# Tuning a minibinder against a PilZ domain protein

The target is a PilZ domain-containing protein from Desulfocurvibacter africanus. The site considered here spans several strands and nearby loops, and the binder is a helical miniprotein of 80 residues.

Target sequence: MVVGKERRRAYRISVPELRVRVAGYEYDFKAWDLSILGIGFMYGANPFRLAQILRLDLLEHSGIIVSGVDAIVSRMGAGVVGCAFLRLQASQQSAVEALVLRMQAEHIAQTGA

Starting binder: PSEELRELKEILESFKERAIREGKPEYIIIFINVLLQMIDENDKTSIEEIVEAAENFVDIIEDEPEVARRIEEVLRRMMQ

Structure prediction before any mutation:
């Protein structure tokens, strides 16, 4: 269910309605894409480095959806920081999976990304 | 630092092959690939950055004490 029918483990979907709060920063970053394995977000001036470990909250206008997620910066470029989730707790994993399913359903009605 | 970086790379590549075979969580594979990228692009990544990242990785792989020990030994020599 979480991974599409291709051999790749996870599809990334565009999630412009989400925000990412990074511990230690006052600014909520606009989310870029999401999968069960990670999340990308947009930045103006990049303070991040590859392999940096961040603590993230994933937000929607209704509030925090998933909190306290550890993630590693796995790629950077073109105004986006890509992060891979680390060792999610069971409740975090469930929340991320539910979020991905909901976003996937919305993108099937519009356009995949 | 080239000898230690090459040794670190060999440990990581060997562990990556085994981790894939054993079905280790994807974040382990991703972390290894990030470390390998940092090592391969050492003209843009300082030794201090590589050591810090590798130390973070060691903290993540608690279920692989032998691999962690081998990495730590190399890092210690890089710091001498």
């Amino acid at each position: 269910m979480v991974v599409g029918k291709e051999r790749r483990r996870a599809y990334r979907i565009s999630v412009p309605e989400l925000r990412v709060r990074v511990a230690g920063y006052e600014y909520d970053f606009k989310a870029w894409d999401l999968s069960i394995l990670g999340i990308g977000f947009m930045y103006g001036a990049n303070p991040f480095r590859l392999a940096q470990i961040l603590r993230l909250d994933l937000l929607e206008h209704s509030g925090i959806i998933v909190s306290g997620v550890d993630a590693i910066v796995s790629r950077m470029g073109a105004g986006v920081v890509g992060c891979a989730f680390l060792r999610l707790q069971a409740s975090q994993q469930s929340a991320v999976e539910a979020l991905v399913l909901r976003m996937q359903a919305e993108h099937i009605a519009q356009t995949g990304a | 630092p080239s000898e230690e970086l090459r040794e670190l790379k060999e440990i990581l590549e060997s562990f990556k092959e085994r981790a894939i075979r054993e079905g280790k969580p994807e974040y382990i594979i991703i972390f290894i690939n990030v470390l390998l990228q940092m090592i391969d692009e050492n003209d843009k990544t300082s030794i201090e950055e590589i050591v810090e990242a590798a130390e973070n990785f060691v903290d993540i792989i608690e279920d692989e004490p032998e691999v962690a020990r081998r990495i730590e030994e190399v890092l210690r020599r890089m710091m001498q």

None of these binders has been made or tested, so all structures and outcomes are predictions. Each step is compared with the parent sequence, the best design up to that point, and every mutation is in the binder.

## Step 1: E26N

What happens when E26, on helix 2, becomes a shorter, neutral asparagine?

Result: The variant scores below the parent sequence. E26 rests against target L37, which asparagine only grazes, so the longer side chain probably supplies useful reach.

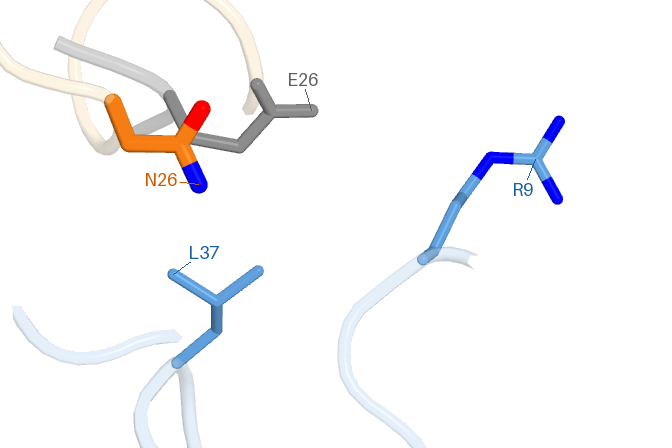
E26N near target R9 and L37, with the old side chain in gray, the new in orange and target residues in blue. Here and below, any dashes link polar atoms that lie close in one sampled model; only those that persist from model to model count as bonds in the text.

## Step 2: A53G

Does removing a methyl group from helix 3 with A53G matter?

Result: The modelled interface improves greatly, and A53G is carried forward. Position 53 only brushes target A51 either way, but binder F31 now packs against A51 and binder N56 hydrogen-bonds to its backbone. Glycine usually costs helix stability, yet here it may let its neighbours settle closer to the target.

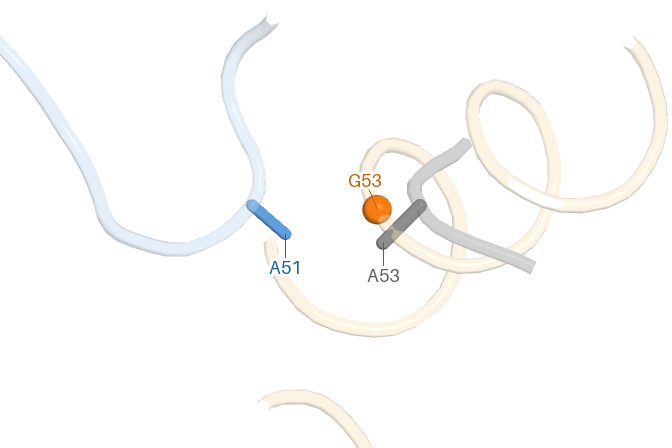
A53G beside target A51.

## Step 3: F31N and E52H

How does the binder fare with F31N on helix 2 and E52H on helix 3?

Result: It scores far below the parent sequence and cannot be placed reliably on the target. In the parent, F31 covers target A51 and I72, while E52 forms a salt bridge with target R49. Losing the nonpolar ring, the negative charge or both could be responsible.

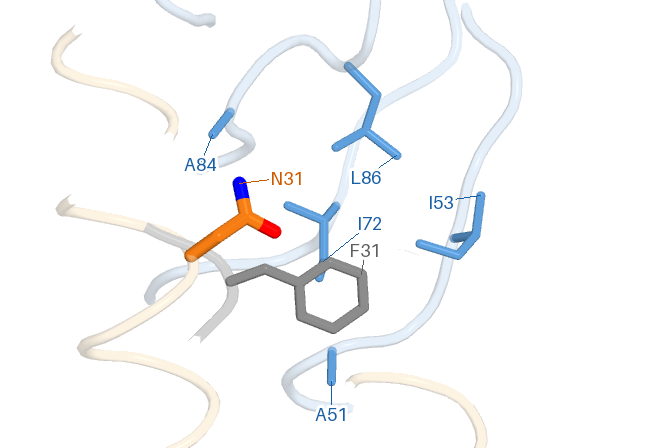
F31N with target A51, I53, I72, A84 and L86.

## Step 4: I60V

What does trimming a carbon from helix 3 with I60V do?

Result: The variant scores about level with the parent sequence and is not kept. The backbone of I60 hydrogen-bonds to target R87, whereas V60 just skims target I53, L86 and R87. The exchange appears to cost little.

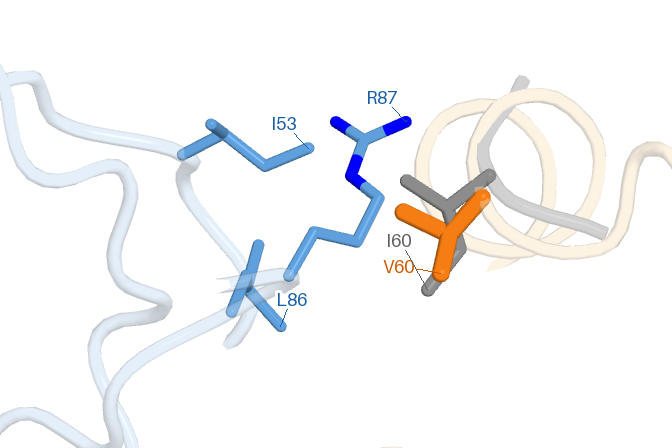
I60V near target I53, L86 and R87.

## Step 5: D59L and I60V

What if I60V comes with a mutation next door, D59L?

Result: This pair scores above the parent sequence, and both mutations are kept. Position 59 has only marginal contact with target R87 before and after, and V60 behaves as in step 4. Since I60V alone is neutral, D59L seems to help, at least alongside valine, though the contacts do not show why.

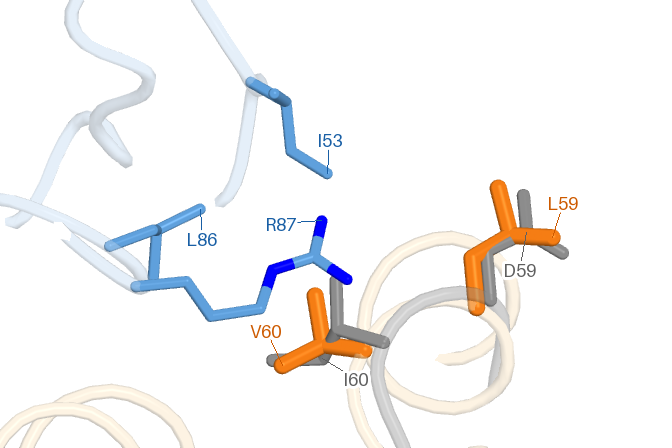
D59L and I60V with target I53, L86 and R87.

## Step 6: Y27H and F31L

How does helix 2 respond when two aromatic side chains shrink through Y27H and F31L?

Result: The modelled interface deteriorates sharply. H27 keeps tyrosine's packing against target L86 but not R87, and L31 keeps target I72 but not A51. Binder M38 also loses its packing against A51. The larger rings apparently span more of the site, though the two effects cannot be separated.

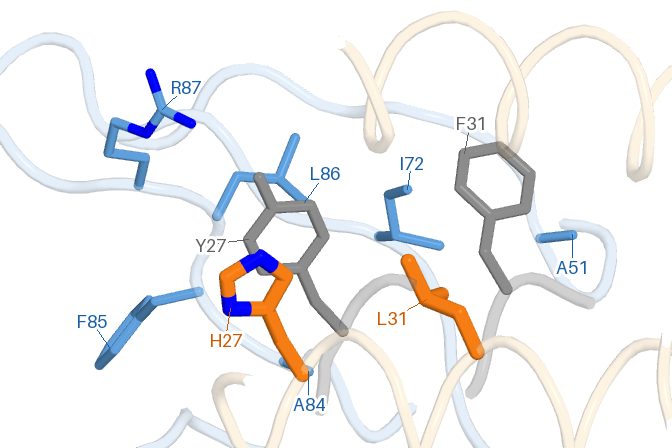
Y27H and F31L among target A51, I72, A84, F85, L86 and R87.

## Step 7: L35F

What comes of adding a ring to helix 2 with L35F?

Result: The design scores far below the parent sequence. L35 lightly touches target A51, while F35 finds no lasting contact, and a new hydrogen bond from binder Y27 to target R87 does not compensate. The contacts explain little, but the ring might disturb the binder's own packing.

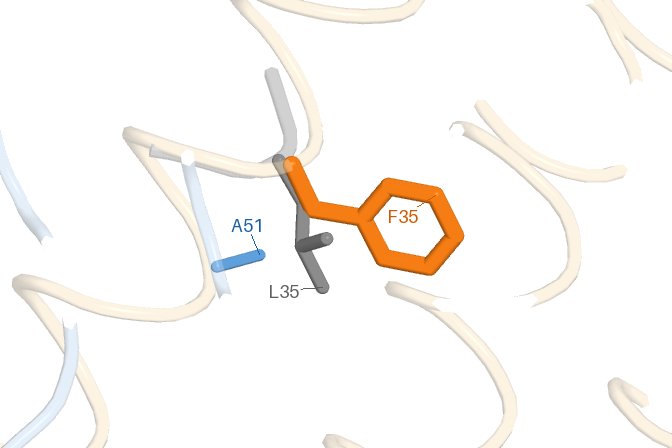
L35F near target A51.

## Step 8: E49Q and R76E

What follows when E49Q removes a charge on helix 3 and R76E reverses one on helix 4?

Result: There is no real change, and the parent sequence stays. Q49 gives up the salt bridge to target R49 but still lies against it, while position 76 has no stable target contact in either form. The salt bridge therefore looks dispensable.

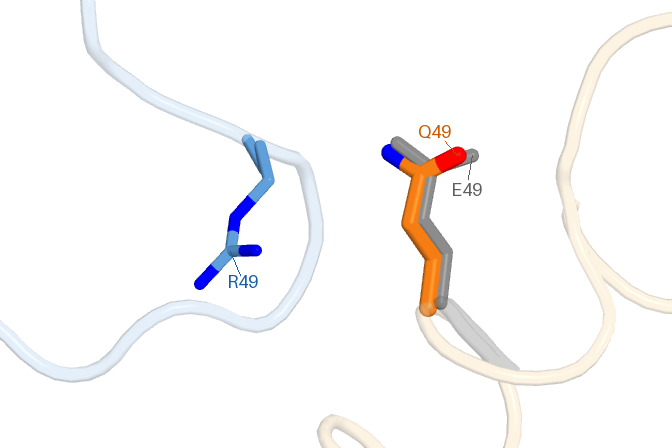
E49Q beside target R49.

## Step 9: K9R and I28V

Do the conservative mutations K9R, on helix 1, and I28V, on helix 2, make a difference?

Result: The variant scores much like the parent sequence, and neither mutation is retained. Neither position consistently meets the target, before or after.

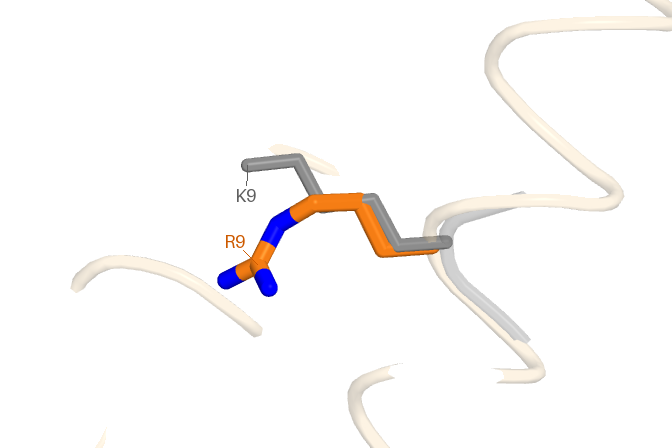
K9R, with no target residue close enough to draw.

## Step 10: Y27K and G53H

What happens when Y27K puts a positive charge on helix 2 and G53H puts a ring on helix 3?

Result: The modelled interface deteriorates, and the binder sits differently. K27 lies against target A51 instead of L86 and R87, while H53 packs against target S74 and R75 and hydrogen-bonds to S74. These new contacts seem not to repay the loss of the earlier arrangement.

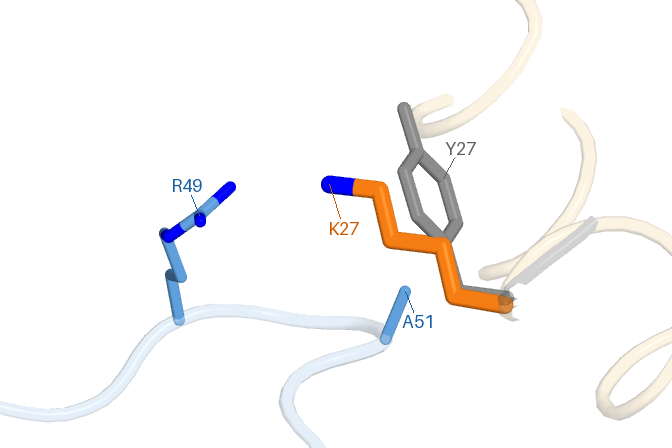
Y27K near target R49 and A51, with the old binder laid onto the new pose.

## Step 11: R70K

Does exchanging one positive side chain for another on helix 4, R70K, have an effect?

Result: The modelled interface holds steady, and the parent sequence remains. Neither side chain makes a persistent target contact, which probably explains the tolerance.

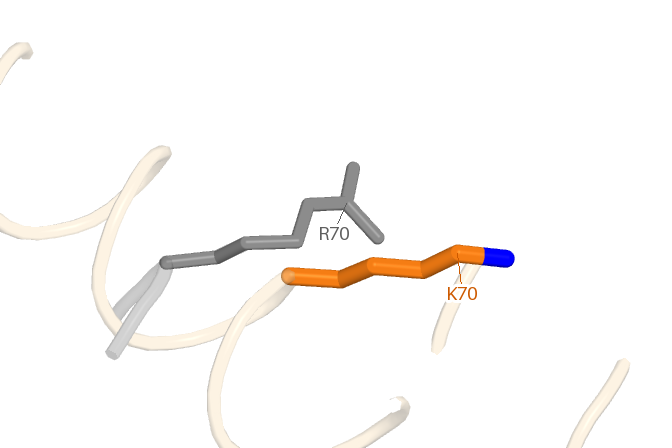
R70K, with no target residue near enough to show.

## Step 12: N56G

How does another glycine on helix 3, from N56G, work out?

Result: It scores below the parent sequence. N56 hydrogen-bonds to the backbone of target A51 and packs against target I53, whereas glycine loses the bond and hardly reaches I53. Binder F31 also trades A51 for I53. Unlike A53G, this mutation removes a side chain that appears to anchor the helix.

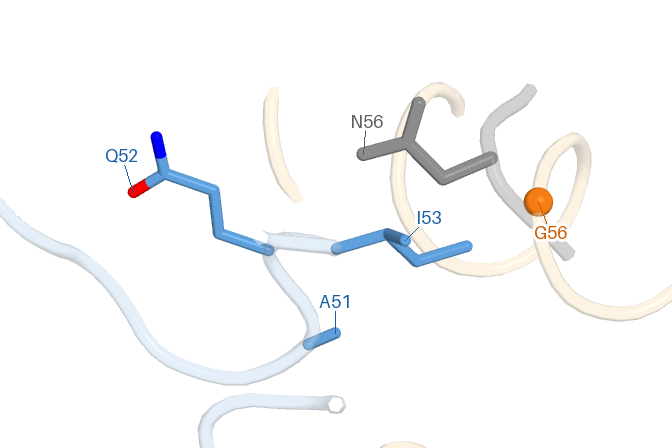
N56G with target A51, Q52 and I53.

## Step 13: Y27L and G53A

What if Y27L is paired with G53A, which restores the original alanine?

Result: The pair scores far below the parent sequence, with no dependable binding arrangement. The ring that lies across target L86 and R87 is gone, and the methyl near target A51 returns. Step 2 suggests that alanine hurts, but leucine's share is unknown.

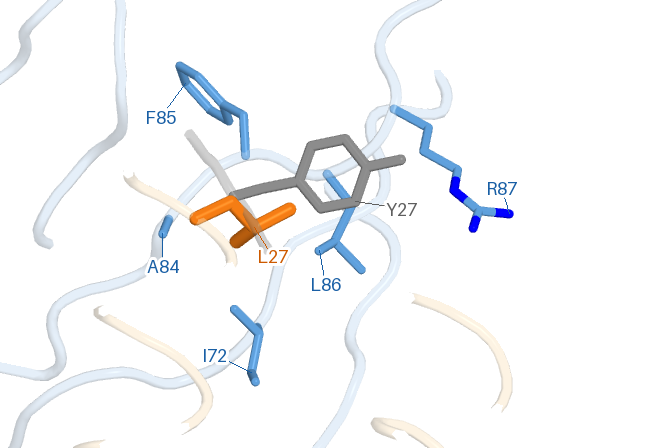
Y27L with target I72, A84, F85, L86 and R87.

## Step 14: V34H and Q37M

What do V34H and Q37M, a turn apart on helix 2, do together?

Result: The modelled interface deteriorates badly, and the binder changes position. V34 nestles against target L50, A51 and S74, whereas H34 meets target A84. Position 37 moves from grazing target L50 to packing against target L37. Histidine may be too large or polar for valine's place, although neither mutation is tried alone.

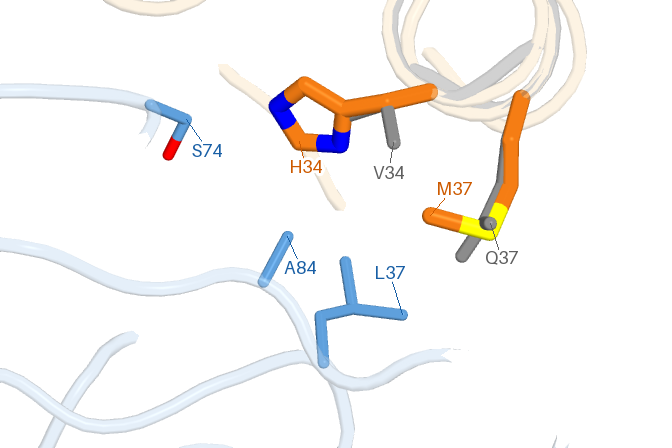
V34H and Q37M near target L37, S74 and A84, with the old binder laid onto the new pose.

## Step 15: E49I and G53P

How does helix 3 take to E49I and G53P?

Result: This variant scores far below the parent sequence. I49 loses hold of target R49, and although P53 presses against target A51, binder N56 no longer hydrogen-bonds there. Proline may distort the helix, but either mutation could contribute.

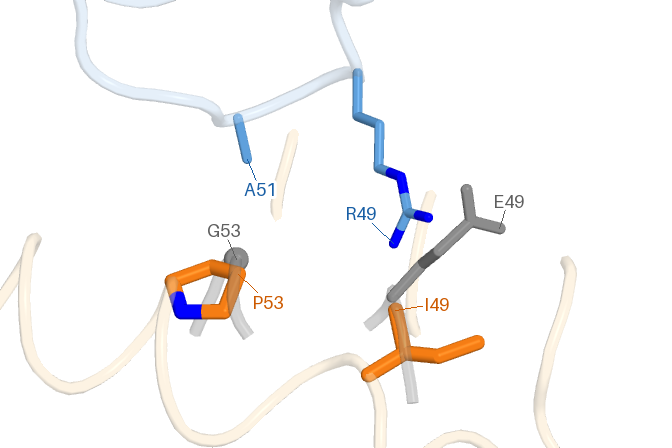
E49I and G53P beside target R49 and A51.

## Step 16: F31Y and V34I

What happens on helix 2 when F31Y adds a hydroxyl and V34I adds a carbon?

Result: The modelled interface deteriorates severely, and no trustworthy placement emerges. F31 and V34 both meet target A51, and between them cover target L50, I72 and S74. This mostly nonpolar patch may leave little room for extra bulk or a buried hydroxyl.

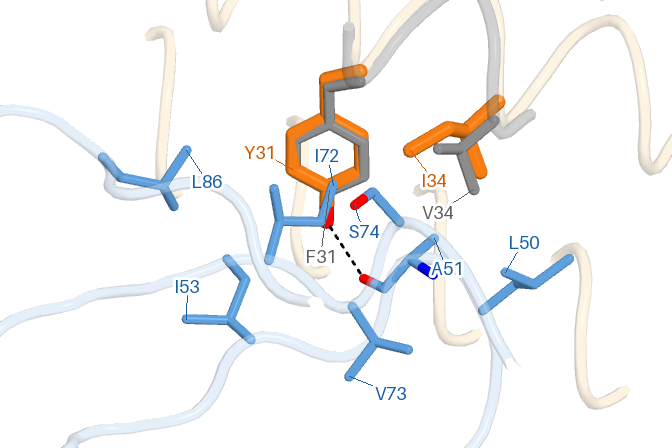
F31Y and V34I among target L50, A51, I53, I72, V73, S74 and L86.

## Step 17: E49F and V60L

What is the effect of more hydrophobic bulk on helix 3, from E49F and V60L?

Result: The design scores below the parent sequence. F49 still lies against target R49 without the salt bridge, and L60 now packs against target R87. Since step 8 tolerates losing that bridge, the contacts offer no clear explanation.

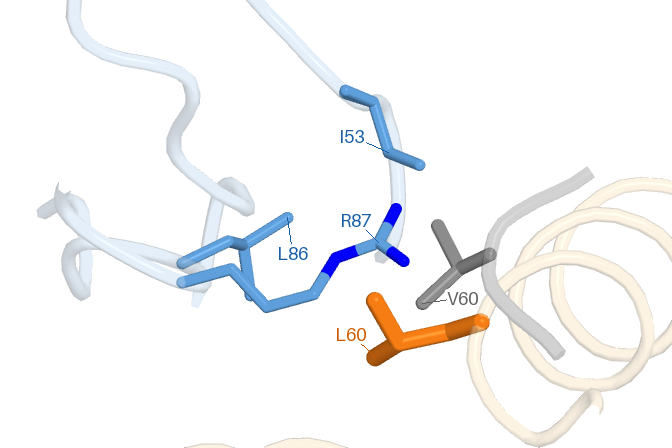
V60L near target I53, L86 and R87.

## What this target wants

The best design carries A53G, D59L and I60V. It scores far above the start, and its interface is predicted with confidence.

Final binder: PSEELRELKEILESFKERAIREGKPEYIIIFINVLLQMIDENDKTSIEEIVEGAENFVLVIEDEPEVARRIEEVLRRMMQ

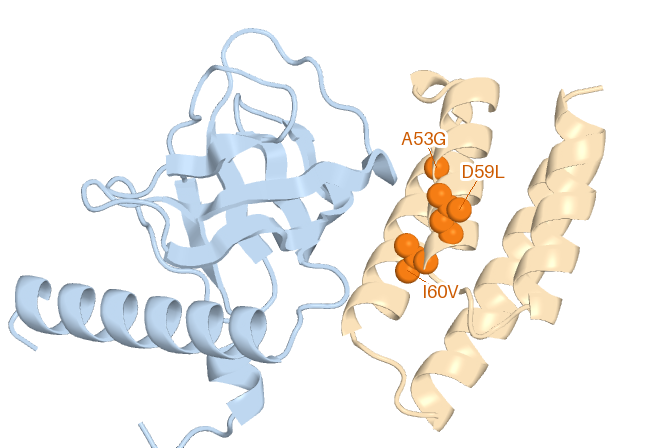
The final complex, with the target in pale blue, the binder in pale orange and side chains that differ from the start as orange spheres.

The predictions favor a largely nonpolar face on binder helix 2: aromatic Y27 across target L86 and R87, F31 over target A51 and I72, and compact V34 against target L50, A51 and S74. These preferences come from paired mutations, so each is tentative. Binder I30 and M38, never varied, extend that face, and the long E26 suits target L37 better than asparagine does.

On helix 3, they favor glycine at 53 and a hydrogen-bonding asparagine at 56, both near target A51, along with L59 paired with V60. Binder position 49 appears to accept glutamate or glutamine against target R49.

The predictions argue against adding a side chain at binder position 53, removing the one at 56, placing a ring at 35, or making the paired changes tried at 27, 31 and 34. The mutations tried away from the interface bring no predicted gain.